# Shaping a nanobody against an HPr protein

Target, an HPr family phosphocarrier protein from Eubacteriales: MIVKPITFPNHQPLNRTLAAQVVQTASRFDARVMIRRHQKVVNAKSMLGLLSLDADEQNEMFLVCDGADEEAASAAVLPFFEA

Starting nanobody (VHH): QVQLQESGGGLVQAGGSLTLSCAVSGLTSSVVAMGWFRQAPGKEREFVAAIFDIGDKTYYTDSVKGRFTISRDNAKNTVFLQMNSLKPEDTAVYYCAALEVTGTVRVGRLEDYNYWGQGTQVTVSS

Backbone model:
């Protein structure tokens, strides 16, 4: 399991276009790709999960990748969240 | 601010069982995992087990898999290591550790753990 701190680009929640790109990118990998926010974990391979994330600047958010290709998965998904 | 205190170590015969406890205080939302490490005399500290803060996903080094169980009780702010079928090679000082995300971190990687307890001695006699 690899974990990285992340933020929304421009402190804005993902729109449907960006969320679809994240889902498509994350879905290339066998690893579980998740976003942890406080006590919740959402699946980055799910549009519904990603669109449920709000832009709360006081809440830390983490990219979590777990699986054999976790390093590649994290490297591919991370750019969507590093503004 | 994060404080970790291990307890429950001692002397036990091979084949026996022991439960270690780690009392935890001062955790922040950036702490994503708790782990157990051990160090035998003259050897490097090594990963034993870890538990992720959400979903209770657990990780074990191969030599303890099936014999050791990591768990936690959030109501008591305590992390446990249940050690069964103990062997003389399990003799070590056992350390509780916390993984705070300050950059890229990996759950099984010693160097990424930021907070450590003082350790508790476990001695397994043949």
């Amino acid at each position: 399991m690899i974990v990285k701190p992340i933020t929304f680009p421009n402190h804005q929640p993902l729109n449907r276009t960006l969320a679809a790109q994240v889902v498509q990118t994350a879905s290339r990998f066998d690893a579980r790709v998740m976003i942890r926010r406080h006590q919740k974990v959402v699946n980055a391979k799910s549009m519904l999960g990603l669109l449920s994330l709000d832009a709360d600047e006081q809440n830390e958010m983490f990219l979590v990748c777990d699986g054999a290709d976790e390093e590649a998965a994290s490297a591919a998904v991370l750019p969507f969240f590093e503004a | 601010q994060v404080q970790l205190q291990e307890s429950g170590g001692g002397l036990v015969q091979a084949g026996g069982s022991l439960t270690l406890s780690c009392a935890v205080s001062g955790l922040t939302s950036s702490v994503v995992a708790m782990g157990w490490f051990r160090q035998a005399p003259g050897k490097e500290r090594e990963f034993v087990a870890a538990i992720f803060d959400i979903g209770d996903k657990t990780y074990y080094t191969d030599s303890v898999k099936g014999r050791f169980t990591i768990s936690r009780d959030n109501a008591k702010n305590t992390v446990f290591l249940q050690m069964n079928s103990l062997k003389p090679e399990d003799t070590a000082v056992y350390y509780c550790a916390a993984l705070e995300v300050t950059g890229t971190v990996r759950v099984g990687r010693l160097e990424d753990y930021n907070y450590w307890g003082q350790g508790t001695q476990v001695t397994v006699s043949s």

The site lies mainly on the target's β-strands. The binder's CDR3 runs along target residues M1 to P5, CDR2 reaches from R36 to D66, and CDR1 sits near R36 and E60. Numbering is sequential along each chain, with no antibody scheme, and all replacements are in the binder. Every structure and outcome here is a model's prediction, and none is a laboratory measurement.

## Contacts across the CDR loops

What does V32I+Y59G do to the starting design?

Result: It is expected to be a far weaker binder. Originally, V32 in CDR1 rests against target R36, while Y59 in CDR2 lies against target M1 and D66 and hydrogen-bonds to D66. With the replacements, the model cannot place the binder reliably. Glycine removes the whole ring and isoleucine may crowd R36, but their effects cannot be separated.

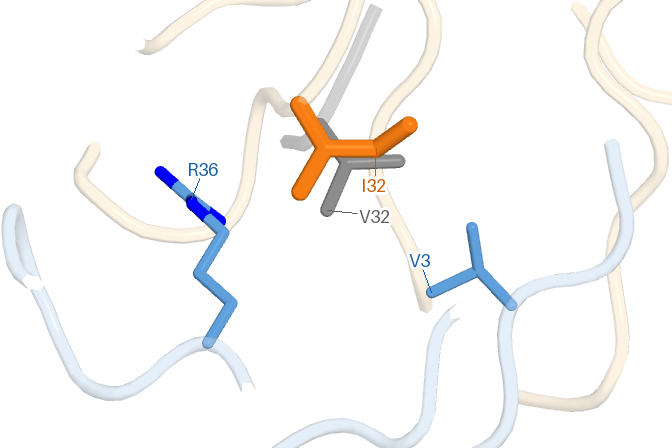
V32I is shown near target V3 and R36, with the old side chain gray, the new one orange and target residues blue. The close-ups each come from a single predicted structure, whose polar contacts are dashed; the description keeps to bonds found in a majority of the models.

How does V105P+R106N, in CDR3, fare?

Result: This design comes out far behind in the prediction, with no dependable placement. Binder V105 makes a backbone hydrogen bond with target V3, and R106 touches target I2 and forms a salt bridge with E71. Proline lacks a backbone NH and asparagine has no charge, so either replacement could undermine this stretch.

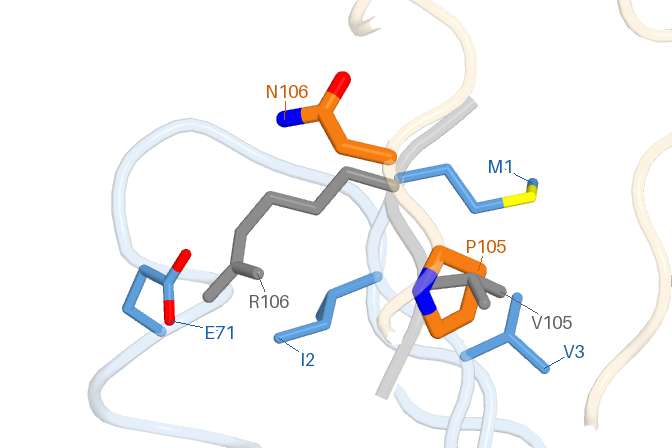
V105P+R106N is laid onto the earlier pose beside target M1, I2, V3 and E71.

What happens with D53Y, in CDR2?

Result: Binding is much less likely, by the model. Binder D53 forms a salt bridge with target R36, whereas the tyrosine design finds no clear position on the target. A neutral, bulky ring is probably a poor substitute for the carboxylate.

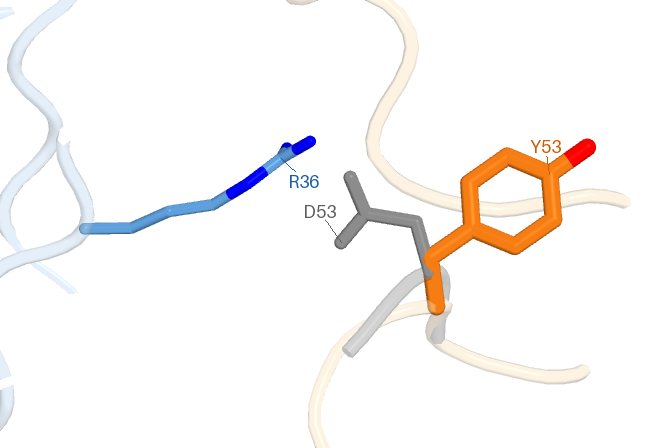
D53Y is shown with target R36.

## CDR3 beside the target's first strand

Does G103E change the prediction?

Result: Yes, it is expected to be a weaker binder than the starting design, still the running best. Binder G103 only grazes target V3, K4 and P5. Glutamate brushes V3 and P5 without forming a salt bridge to K4, and binder T104 loses its contact with target I2. The added side chain may nudge the loop while gaining little.

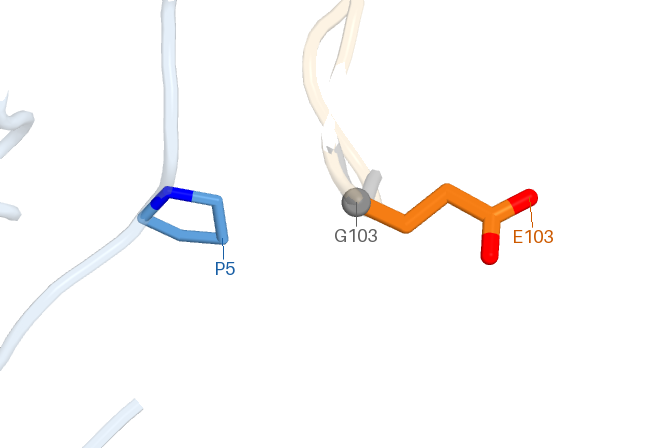
G103E is shown with target P5.

What about G103F?

Result: It falls far behind in the prediction. Glycine's light contacts give way to an uncertain placement of the whole binder. Together with the glutamate result, this suggests that the position has little room or needs glycine's backbone flexibility.

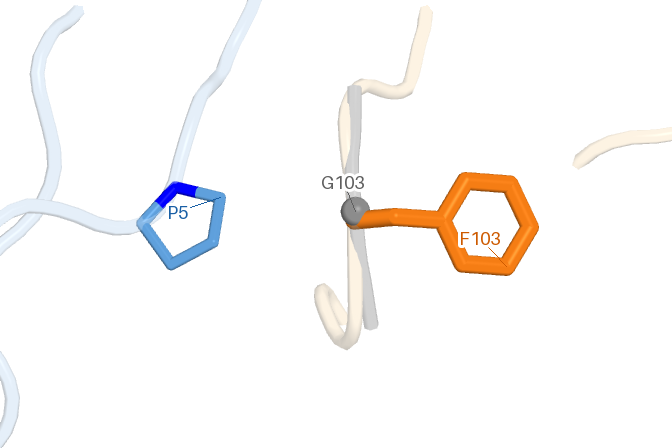
G103F appears beside target P5.

How does V101L compare?

Result: The model finds it less likely to bind. Binder V101 nestles against target V3, P5 and F62, and the leucine design has no trustworthy pose. Both side chains are hydrophobic, so the patch probably suits valine's shorter shape.

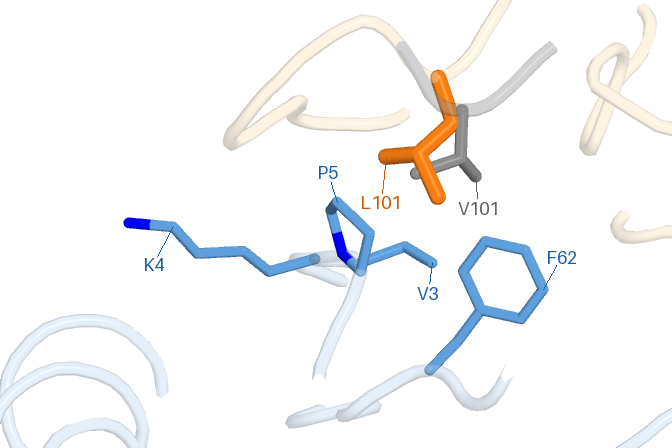
V101L is shown among target V3, K4, P5 and F62.

## CDR2 opposite target R36

What does D53F do?

Result: A much weaker binder is expected. Phenylalanine cannot make aspartate's salt bridge to target R36, and the model settles on no alternative arrangement. Tyrosine's hydroxyl is therefore unlikely to explain the earlier result.

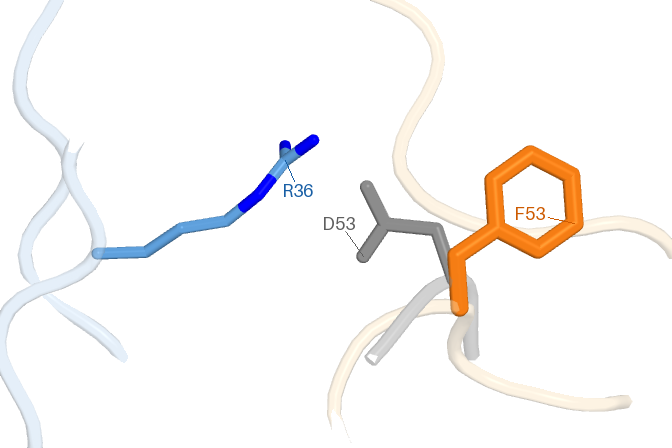
D53F is shown with target R36.

And D53G?

Result: This too comes out far behind in the prediction, without a reliable pose. Glycine adds no bulk, so crowding cannot explain every replacement at this position. Their shared loss of the negative charge facing target R36 is the likelier cause.

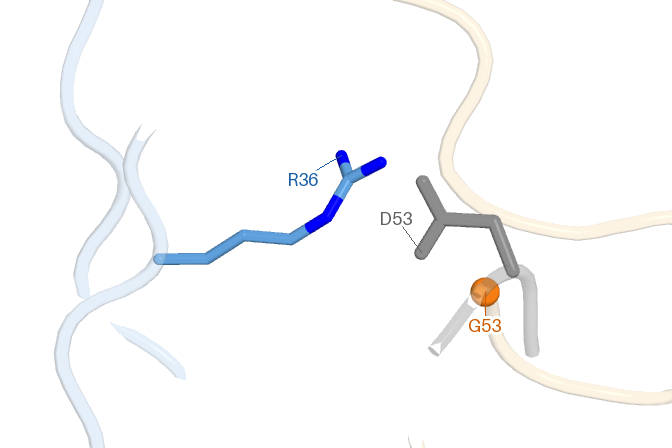
D53G appears beside target R36.

## The edges near target E60 and E71

What follows from S29W, in CDR1?

Result: It is expected to be a stronger binder and becomes the running best. Tryptophan keeps serine's backbone hydrogen bond to target R36 and also lies against target H38, E60 and F62. Binder V32 gains contact with F62, although binder S30 loses its hydrogen bond to E60. The surface covered by the broad ring appears to outweigh that loss.

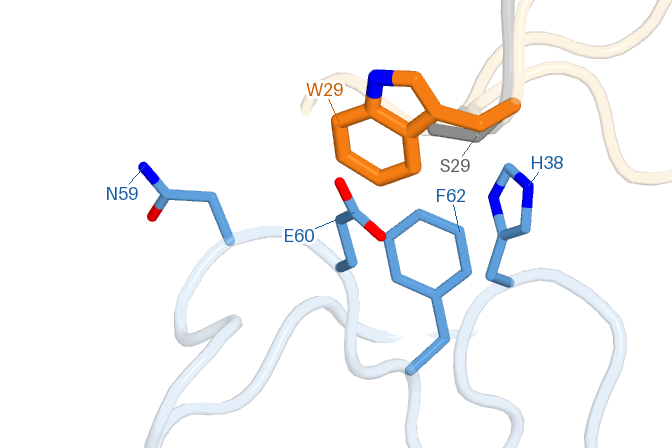
S29W is shown with target H38, N59, E60 and F62.

With W29 in place, what does R106Y do?

Result: The prediction is about level, and the replacement is not kept. Both residues contact target I2. Tyrosine exchanges the salt bridge with target E71 for a hydrogen bond and close packing with that residue, apparently an even trade.

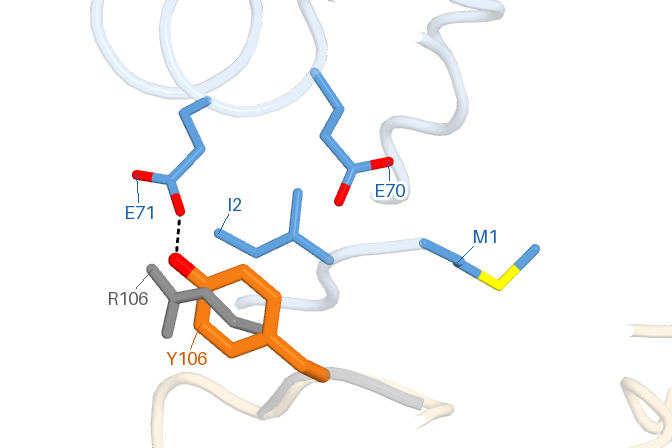
R106Y is shown with target M1, I2, E70 and E71.

## Across the face of the sheet

How does F52M+Y59N+T104I fare?

Result: It is far less likely to bind, by the model, and its position is uncertain. In the running best, F52 covers target M1 and V64, Y59 covers M1 and D66, and T104 meets I2 and K4. Removing both rings around M1 is a plausible cause, though T104I may contribute.

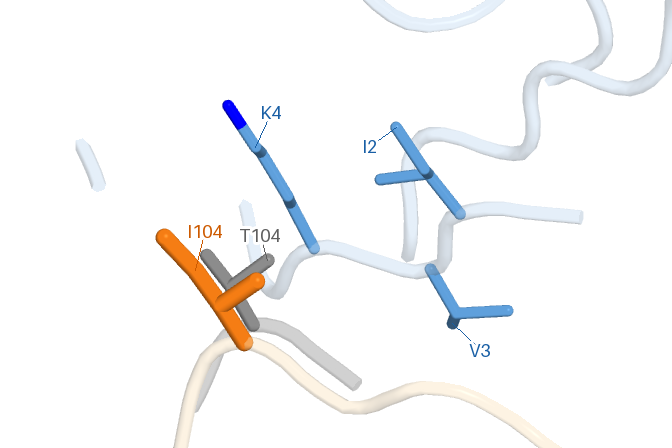
T104I is shown with target I2, V3 and K4.

What is the effect of V31A+D53A+I54V?

Result: The design lands far behind in the prediction, with no convincing pose. Beforehand, binder V31 skims target R36, D53 pairs with its charge, and I54 rests on target R36, Q39 and V41. Every replacement shortens a side chain. Losing the salt bridge could be enough, given the other D53 designs, but it is not isolated here.

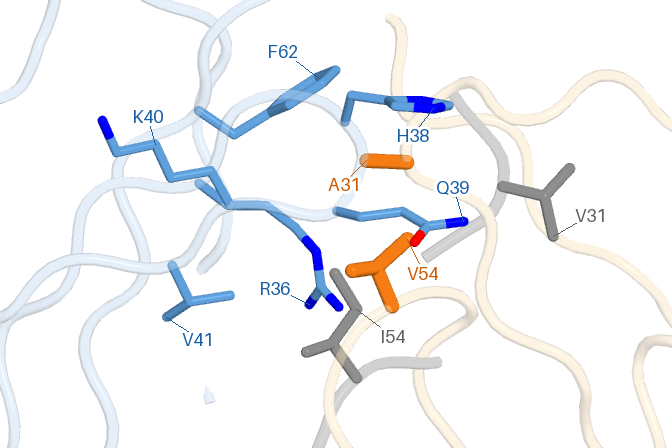
V31A+I54V is shown with target R36, H38, Q39, K40, V41 and F62.

What does S30R+Y59F bring?

Result: It comes out ahead in the prediction and becomes the running best. Binder S30 only brushes target F62, whereas R30 lies against it and forms a salt bridge with target E60. F59 gives up the hydrogen bond to target D66 but keeps its ring on M1 and D66. The new charge pair may drive the gain, although neither replacement is tested alone.

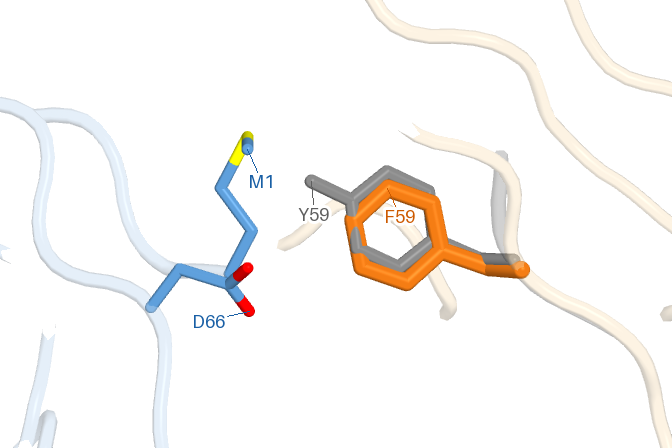
Y59F is shown with target M1 and D66.

What happens with W29S, now that R30 is present?

Result: The design is expected to be a weaker binder, so W29 stays. Serine retains the backbone hydrogen bond to target R36 but loses the ring's contacts with H38, E60 and F62. Binder R30 and V32 also come away from F62, while R30 gains packing against E60. Tryptophan seems both to cover the target and to support its neighbours.

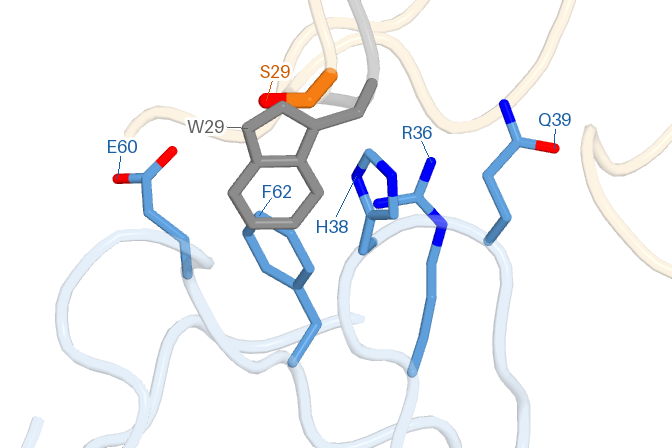
W29S is shown with target R36, H38, Q39, E60 and F62.

How does I54R+R106Y+G108L compare?

Result: It is more likely to bind, by the model, and becomes the running best. Where I54 rests on target R36, Q39 and V41, R54 merely grazes Q39. Y106 again trades the salt bridge to target E71 for packing and a hydrogen bond, and position 108 has no lasting target contact before or after. Elsewhere, binder D53 gains packing against target R36, as does binder K57 against target M1. R106Y alone is neutral in the earlier design, and these contacts do not clearly explain the gain.

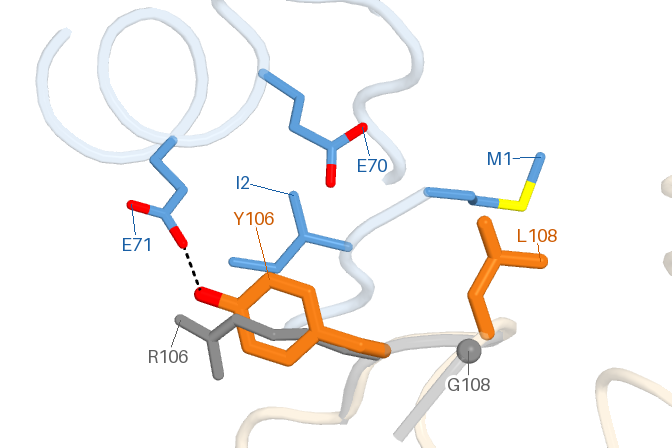
R106Y+G108L is shown with target M1, I2, E70 and E71.

What does F59I+V101T+Y106N do?

Result: It trails far behind in the prediction and is not kept. The binder adopts a different pose. Position 59 leaves target M1 and D66, and position 106 leaves I2 and E71, both ending up against Q39. Position 101 moves from target V3, P5 and F62 to faint contact with V41 and N43. Losing the rings and making position 101 polar may together unsettle the original fit.

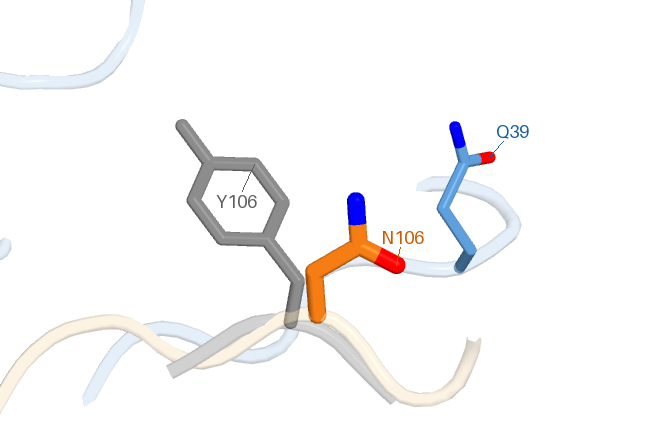
Y106N is shown with target Q39, with the old binder laid onto the new pose.

## The whole interface

The best design overall is S29W+S30R+I54R+Y59F+R106Y+G108L. It is expected to be a far stronger binder than the starting design, and its interface is modelled with confidence.

Its sequence: QVQLQESGGGLVQAGGSLTLSCAVSGLTWRVVAMGWFRQAPGKEREFVAAIFDRGDKTFYTDSVKGRFTISRDNAKNTVFLQMNSLKPEDTAVYYCAALEVTGTVYVLRLEDYNYWGQGTQVTVSS

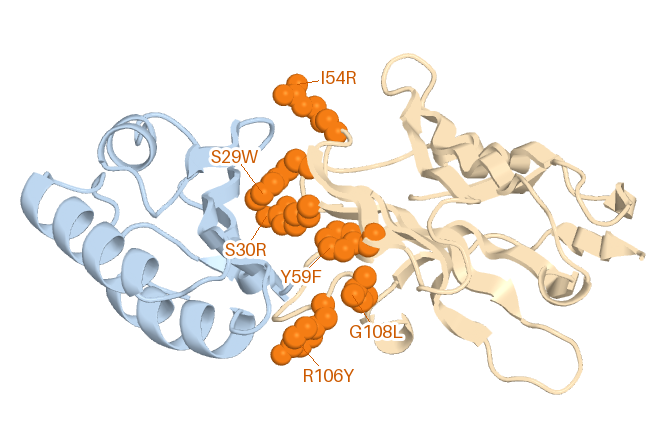
The final complex has the target in pale blue and the binder in pale orange, with side chains that differ from the start as orange spheres.

What does this target want from a binder?

In CDR1, the predictions favor a large aromatic at position 29 over target H38, E60 and F62, probably helped by arginine at 30 opposite E60. In CDR2, they favor aspartate at 53 facing target R36, and apparently rings at 52 and 59 around target M1, with the hydroxyl at 59 dispensable.

In CDR3, they favor compact valine at 101, glycine at 103, and a backbone at 105 and 107 that can hydrogen-bond with target V3 and M1. Either arginine or tyrosine at 106 suits target I2 and E71. R54 and L108 are supported only in combination.

The predictions argue against removing the charge at 53, enlarging 101 or 103, or returning 29 to serine. Less directly, the combined replacements warn against proline at 105 and against stripping the rings from around target M1.